# Side-chain swaps in a minibinder against small nuclear ribonucleoprotein G

The binder covers a stretch of β-sheet and adjoining loops on fungal small nuclear ribonucleoprotein G, a surface where exposed hydrophobic side chains lie among arginines and small polar groups. The third strand of the 92-residue binder pairs with a target strand, and its first helix lies across the sheet. All structures and binding outcomes here are computed predictions, with nothing measured.

Target sequence: MAPAQPELKKYLDKRLFVQLNGSRKVIGVLRGYDVFLNIVLDDAVEEKDGGEKVKLGMVTIRGNSVVMMEALERIGGDERGGQRG

Starting binder: SELIELEIIIPAEDEFILPIPDKKGRLKPIRVIPGEDGFSENDLKNILKLHRRNFPWLSFDLLSYSEKDGVQEAVIEIKGKNYKARVRIRKQ

Co-folded model of the target and the binder:
Amino acid sequence: MAPAQPELKKYLDKRLFVQLNGSRKVIGVLRGYDVFLNIVLDDAVEEKDGGEKVKLGMVTIRGNSVVMMEALERIGGDERGGQRG
Amino acid sequence: SELIELEIIIPAEDEFILPIPDKKGRLKPIRVIPGEDGFSENDLKNILKLHRRNFPWLSFDLLSYSEKDGVQEAVIEIKGKNYKARVRIRKQ
């Protein structure tokens, strides 16, 4: 499996939007991860289909349940892959 | 130190909760969101490894795991300086 750790390291302590299987959506602050993309979120909130937001507190999400993740905060905004040089 | 034994039975859409102490000894629940097929032994081992890294003052051990006739069962032991807990989870 690809080494995903460097990609998640830059998201530590940043708010993430996480979409799970079954169309569940969770927003929280990334506090930990592993190579299987299991993640620990803090201050997590789940957004229900009707727009209701449910506070989850601290949550661990199985990596195999994650469909996609997206940062909601800027992460070192000058990283442009490739970088000149 | 106290031994706390809990039995948690997980319906398909519910999370299970690990009662762990923070650094100040206050019990805080950590929710674990399962997949649709519950928890495989590998999933539990990986999650516990992540928890050991995130909570280095605790140990997490998978004491047993079985899957028979569509029923998954596991026993997780959580230990710290002044904390001992066994959590039984069962998914059917």

Every swap is made in the binder, and each variant is compared with the baseline, meaning the best design up to that point.

## Variant 1: H51S

Predicted affinity for the target is reduced after H51S. His51, on the binder's helix, hydrogen-bonds to target Thr60, and serine is probably too short to reach that partner. The variant cannot be placed reliably on the target, so the starting design remains the baseline.

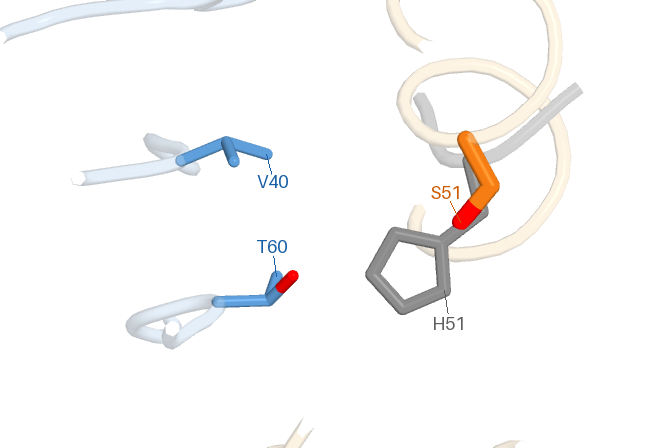
H51S beside target Val40 and Thr60, with the old side chain in gray, the new one in orange and target residues in blue. Each close-up shows one of several predicted models, with close polar atoms joined by dashes; some don't hold up in repeat predictions, and the text doesn't count them.

## Variant 2: I47T and F55Y

If I47T and F55Y are tested together, they should come out behind the baseline. Binder Ile47 rests against target Arg62, while Phe55, in the loop after the helix, lies on target Met58. Both swaps bring a hydroxyl into a packing contact, which may be the cost, but the new pose is too uncertain to show it.

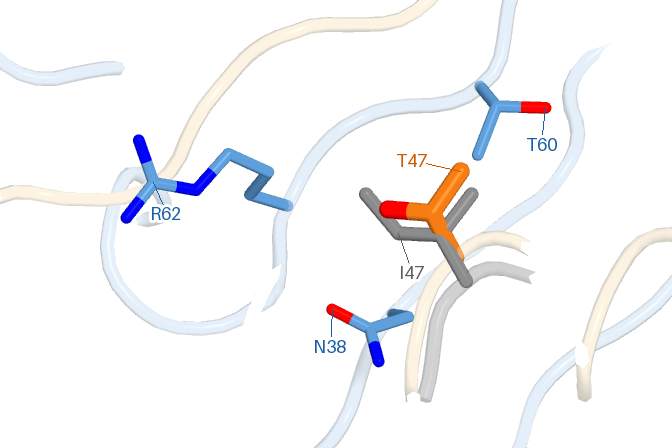
I47T, laid onto the earlier design's pose, with target Asn38, Thr60 and Arg62.

## Variant 3: I33S and G38Y

With I33S and G38Y, modelled binding gets worse. Ile33, on the binder's pairing strand, contacts target Arg24, Val59 and Ile61, and the backbone of binder Gly38 hydrogen-bonds to target Arg62. No dependable pose emerges. Serine may give up hydrophobic contact, or tyrosine may strain a loop shape that suits glycine.

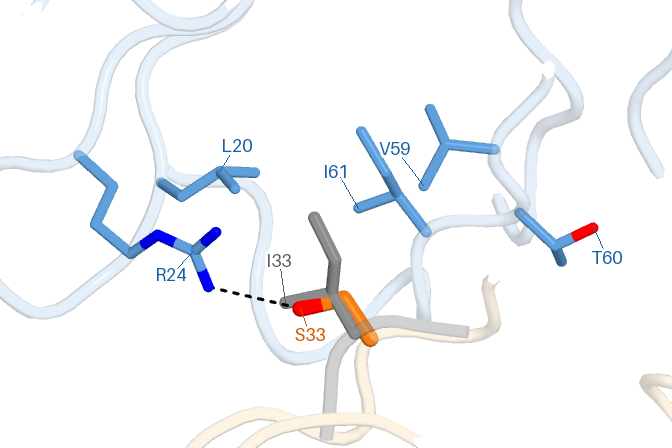
I33S with target Leu20, Arg24, Val59, Thr60 and Ile61.

## Variant 4: E13Y and N46F

The variant carrying E13Y and N46F shows a predicted loss in affinity. Binder loop residue Glu13 has no consistent partner on the target, whereas Asn46 on the helix meets target Phe36. A phenylalanine could in principle stack there, but the variant has no well-defined placement, and the contacts leave the loss unexplained.

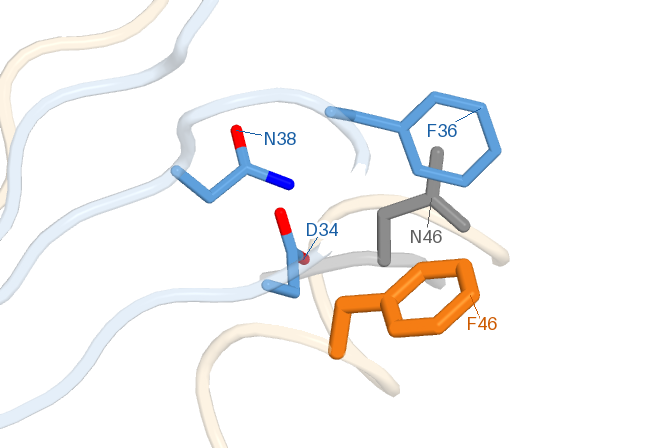
N46F with target Asp34, Phe36 and Asn38.

## Variant 5: D43M and H51N

The interaction made with D43M and H51N is expected to lose strength against the baseline. On the binder's helix, Asp43 forms a salt bridge with target Arg62, which methionine cannot do, and asparagine may fall short of the bond that His51 makes to target Thr60. Without a trustworthy pose, either could be responsible.

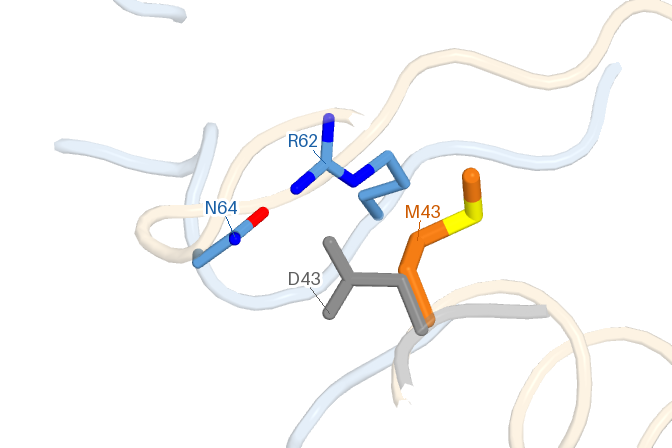
D43M, superposed on the earlier design's pose, with target Arg62 and Asn64.

## Variant 6: N54V

Predicted binding improves greatly after N54V. Asn54, at the end of the binder's helix, only grazes target Arg31, Gly32 and Val40, whereas valine settles against that arginine and Val40. A compact nonpolar group probably suits this patch because it covers exposed carbon without the cost of stripping water from an amide. Elsewhere, binder Glu15 no longer sits near the like charge of target Glu46. This variant becomes the baseline.

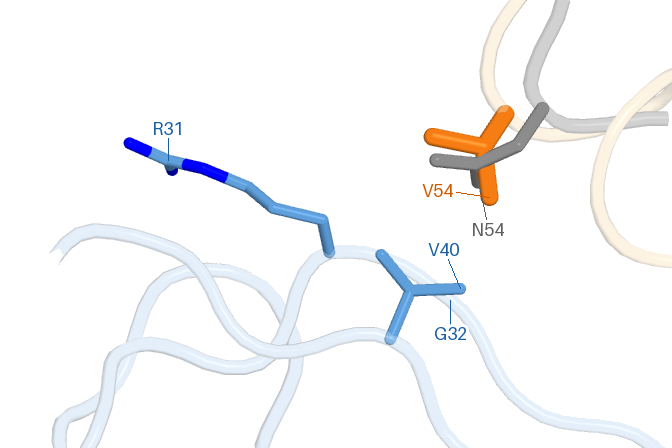
N54V with target Arg31, Gly32 and Val40.

## Variant 7: P29Q and D43S

Computed affinity is improved after P29Q and D43S. Binder position 29, on the pairing strand, only brushes target Met58 as either residue. Ser43 replaces the salt bridge to target Arg62 with a hydrogen bond, and binder Asp37 gains a hydrogen bond to target Asn64. The gain cannot be assigned to either swap alone, and both are carried forward.

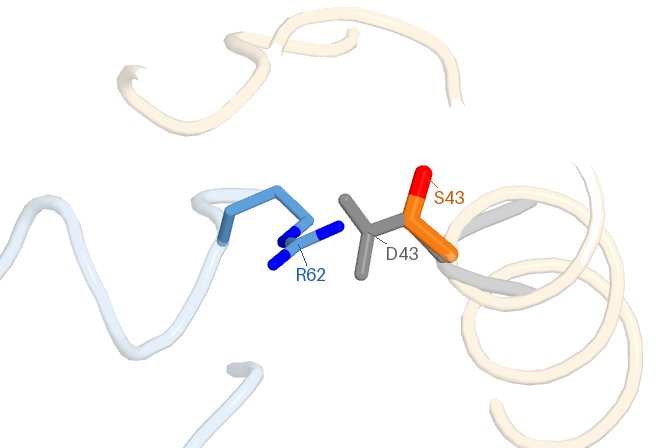
D43S with target Arg62.

## Variant 8: I30M and D37Y

A binder with I30M and D37Y should fall behind the baseline. Ile30 on the pairing strand contacts target Met58 and Val59, but methionine keeps only Met58. In the binder's loop, Tyr37 gives up the salt bridge to target Arg62 and the hydrogen bond to target Asn64. Either loss could matter, and neither swap is kept.

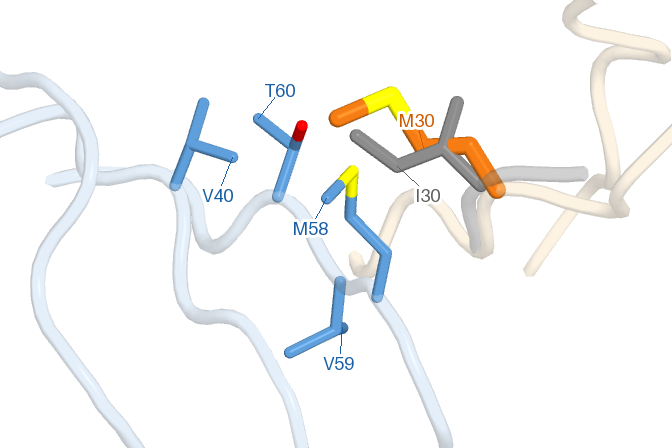
I30M with target Val40, Met58, Val59 and Thr60.

## Variant 9: I47N and R53F

When it comes to I47N and R53F, predicted binding gets much worse. Asparagine puts a polar group where binder Ile47 leans on target Arg62, and phenylalanine cannot reproduce the hydrogen bond from binder Arg53 to the backbone of target Tyr33. These likely costs are inferred from the baseline, since the variant finds no convincing pose.

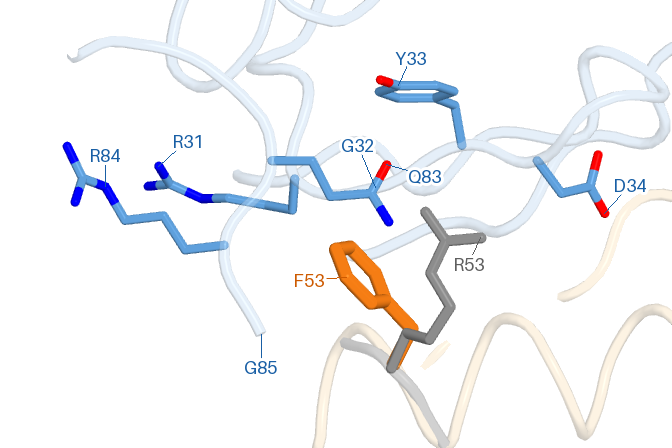
R53F with target residues including Arg31, Gly32, Tyr33 and Asp34.

## Variant 10: I33L and L50I

Together, I33L and L50I give a loss in computed affinity. Binder Leu33 keeps the backbone pairing with target Thr60 but loses the packing against target Val59 and Ile61. Binder Leu50 spans target Gly32, Tyr33, Asn38, Ile39 and Val40, of which isoleucine retains only Asn38. Both swaps exchange isomers, so the position of the branch seems to matter at one or both sites.

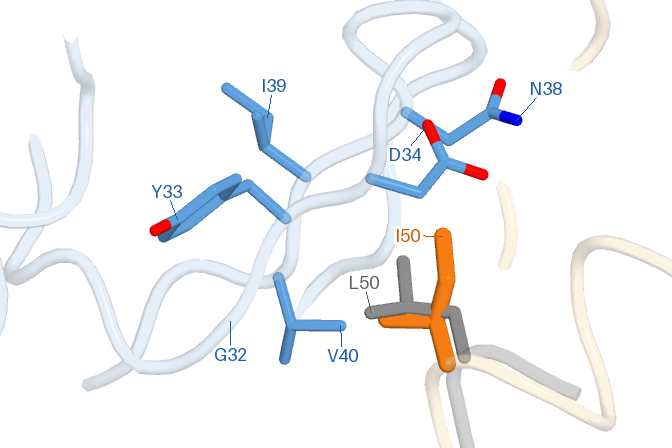
L50I with target Gly32, Tyr33, Asn38, Ile39 and Val40.

## Variant 11: N46T and L50Y

With N46T and L50Y, the modelled interaction loses a great deal of strength, and the binder's placement becomes uncertain. Tyrosine may be too large for the patch that binder Leu50 occupies. Threonine, a poor helix former, could also disturb the contact between binder position 46 and target Phe36.

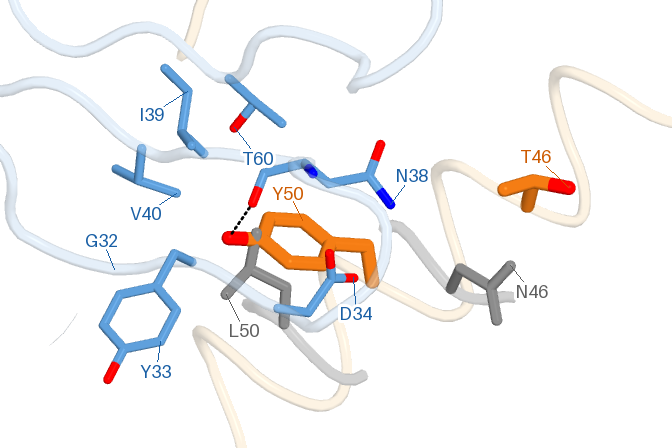
L50Y and N46T with target residues including Tyr33, Asn38, Val40 and Thr60.

## Variant 12: R31L

Binding is predicted to deteriorate sharply after R31L. Binder Arg31 pairs through its backbone with target Met58 and Thr60 and lies against target Val59. Leucine preserves all of this and adds contact with target Leu56, so the contacts do not explain the drop. Arginine's charge or length may contribute something they miss.

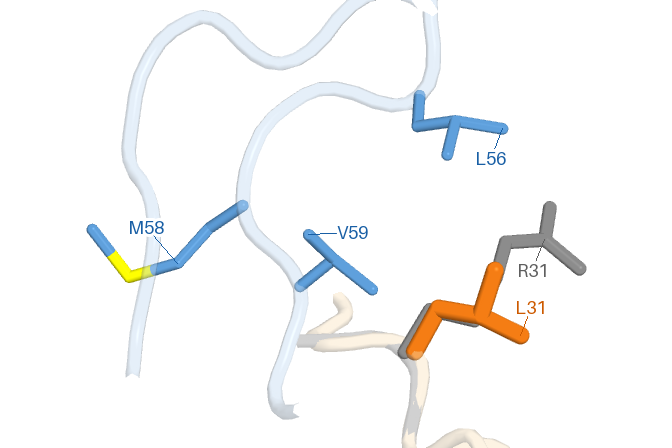
R31L with target Leu56, Met58 and Val59.

## Variant 13: E15Y and I30W

Expected affinity is greatly reduced after E15Y and I30W. Binder Trp30 makes broader contact than isoleucine, adding target Val40 and a hydrogen bond to target Thr60. However, Tyr15 on the binder's second strand loses the salt bridge to target Arg24, and binder Val54 comes away from target Arg31. The missing charge pair, the bulky ring or both may outweigh the added contact.

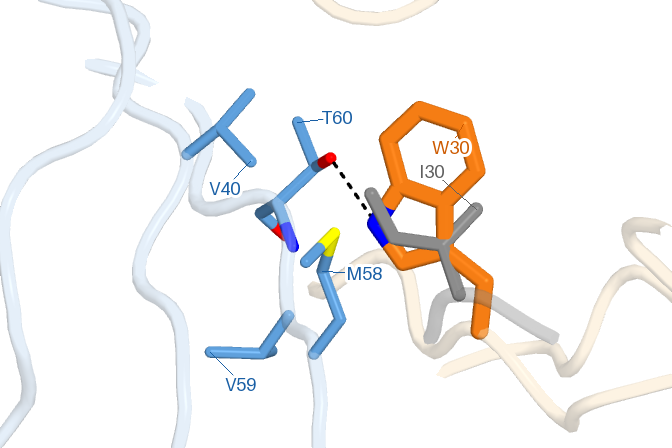
I30W with target Val40, Met58, Val59 and Thr60.

## Variant 14: E36S

If tested, E36S should come out about level with the baseline. Binder loop residue Glu36 hydrogen-bonds to target Asn21, while serine merely skims target Asn64 and Ser65. Binder Ser43 also loses its packing against target Arg62. These contacts appear to add little on balance, and the baseline keeps Glu36.

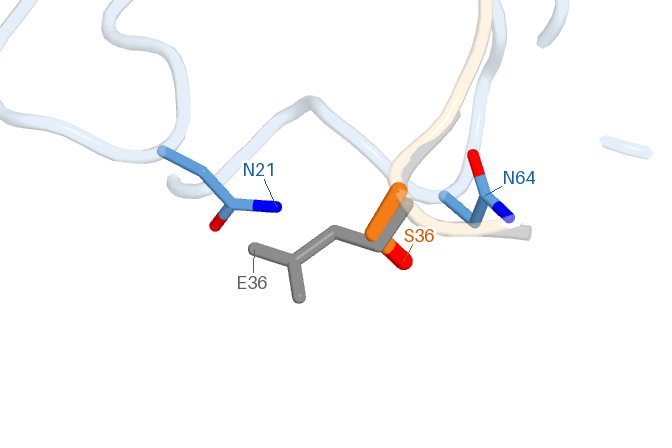
E36S with target Asn21 and Asn64.

## Variant 15: I30L and P34I

With I30L and P34I, modelled binding gets better. Binder Leu30 covers target Met58 and Val59 as isoleucine does, while Ile34 in the loop loses a backbone hydrogen bond to target Ser65. New packing appears between binder Arg31 and target Leu56, and between binder His51 and target Thr60, suggesting a closer fit overall. Both swaps join the baseline, their separate contributions unknown.

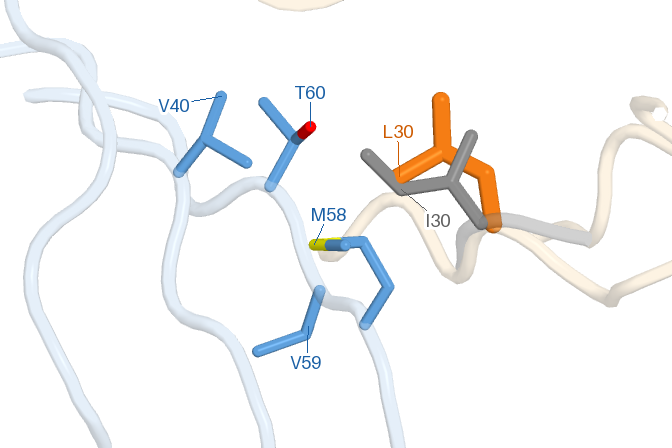
I30L with target Val40, Met58, Val59 and Thr60.

## Variant 16: S43D

The S43D variant shows essentially no change in predicted affinity. Aspartate restores the salt bridge and packing with target Arg62 in place of serine's hydrogen bond, and either arrangement seems to serve. This hints that P29Q mattered in variant 7, although the surrounding sequence now differs. Ser43 stays in the baseline.

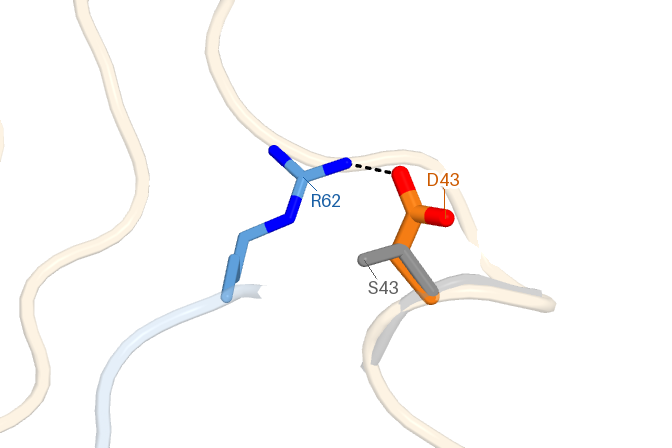
S43D with target Arg62.

## Variant 17: G38D and L50K

The interaction made with G38D and L50K is predicted to be far weaker than the baseline's, and no reliable pose is found. Lysine would bring a charge into the closely packed site of binder Leu50, which is probably costly. Binder Gly38 has only a glancing contact with target Arg62, though aspartate might distort its loop.

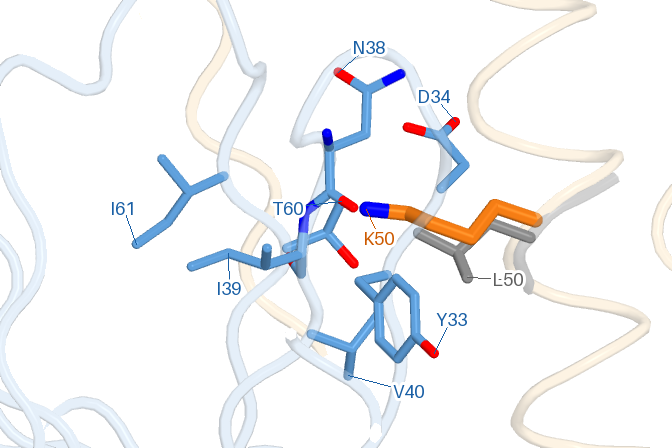
L50K with target residues including Tyr33, Asn38, Ile39 and Val40.

## Variant 18: R31G and V54E

Computed binding deteriorates severely after R31G and V54E. Binder Gly31 keeps the strand pairing but has no side chain to cover target Leu56 and Val59. Binder Glu54 contacts target Gly32 and Val40, with no salt bridge to nearby target Arg31. Lost packing and an unpaired charge are both plausible causes, and the baseline stands.

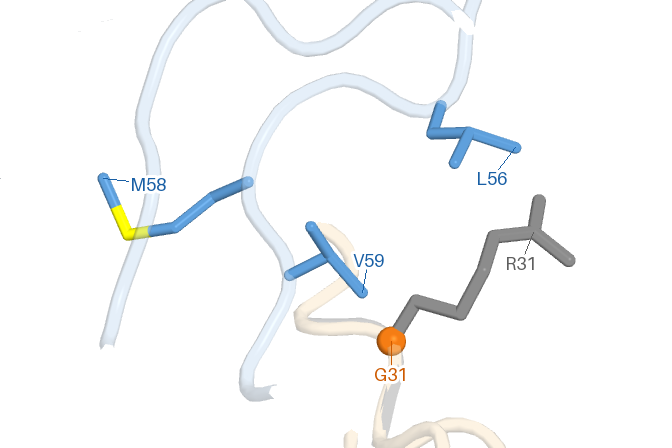
R31G with target Leu56, Met58 and Val59.

## What this target wants from a binder

The best design is variant 15, which carries P29Q, I30L, P34I, D43S and N54V and is predicted to bind far better than the start.

Final binder: SELIELEIIIPAEDEFILPIPDKKGRLKQLRVIIGEDGFSENSLKNILKLHRRVFPWLSFDLLSYSEKDGVQEAVIEIKGKNYKARVRIRKQ

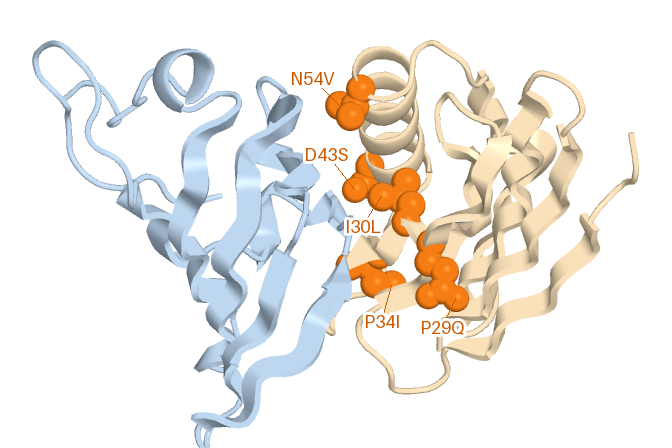
The whole final complex, with the target in pale blue, the binder in pale orange and side chains that differ from the start as orange spheres.

The predictions favor a binder strand paired with the target backbone from Met58 to Arg62. Along that strand they prefer leucine at 30, arginine at 31 and isoleucine at 33, which together cover target Leu20, Leu56, Met58, Val59 and Ile61. On the binder's helix they favor aliphatic residues of modest size: Ile47 against target Arg62, Leu50 over the patch around target Tyr33 and Val40, and Val54, the clearest single gain, beside it. Binder Asn46 and Phe55 flank these, on target Phe36 and Met58 respectively.

Among polar contacts, the favored design keeps binder His51 bonded to target Thr60 and binder Arg53 to the backbone of target Tyr33, with binder Glu15 and Asp37 facing target Arg24 and Arg62. Binder position 43 accepts serine or aspartate, and 36 accepts glutamate or serine.

The predictions argue directly against serine at binder position 51 and leucine at 31. With less certainty, because the swaps come in pairs, they disfavor charge at 50 or 54, polar residues at 33 or 47, large rings at 30 or 50, and replacing Gly38 or the acids at 15 and 37.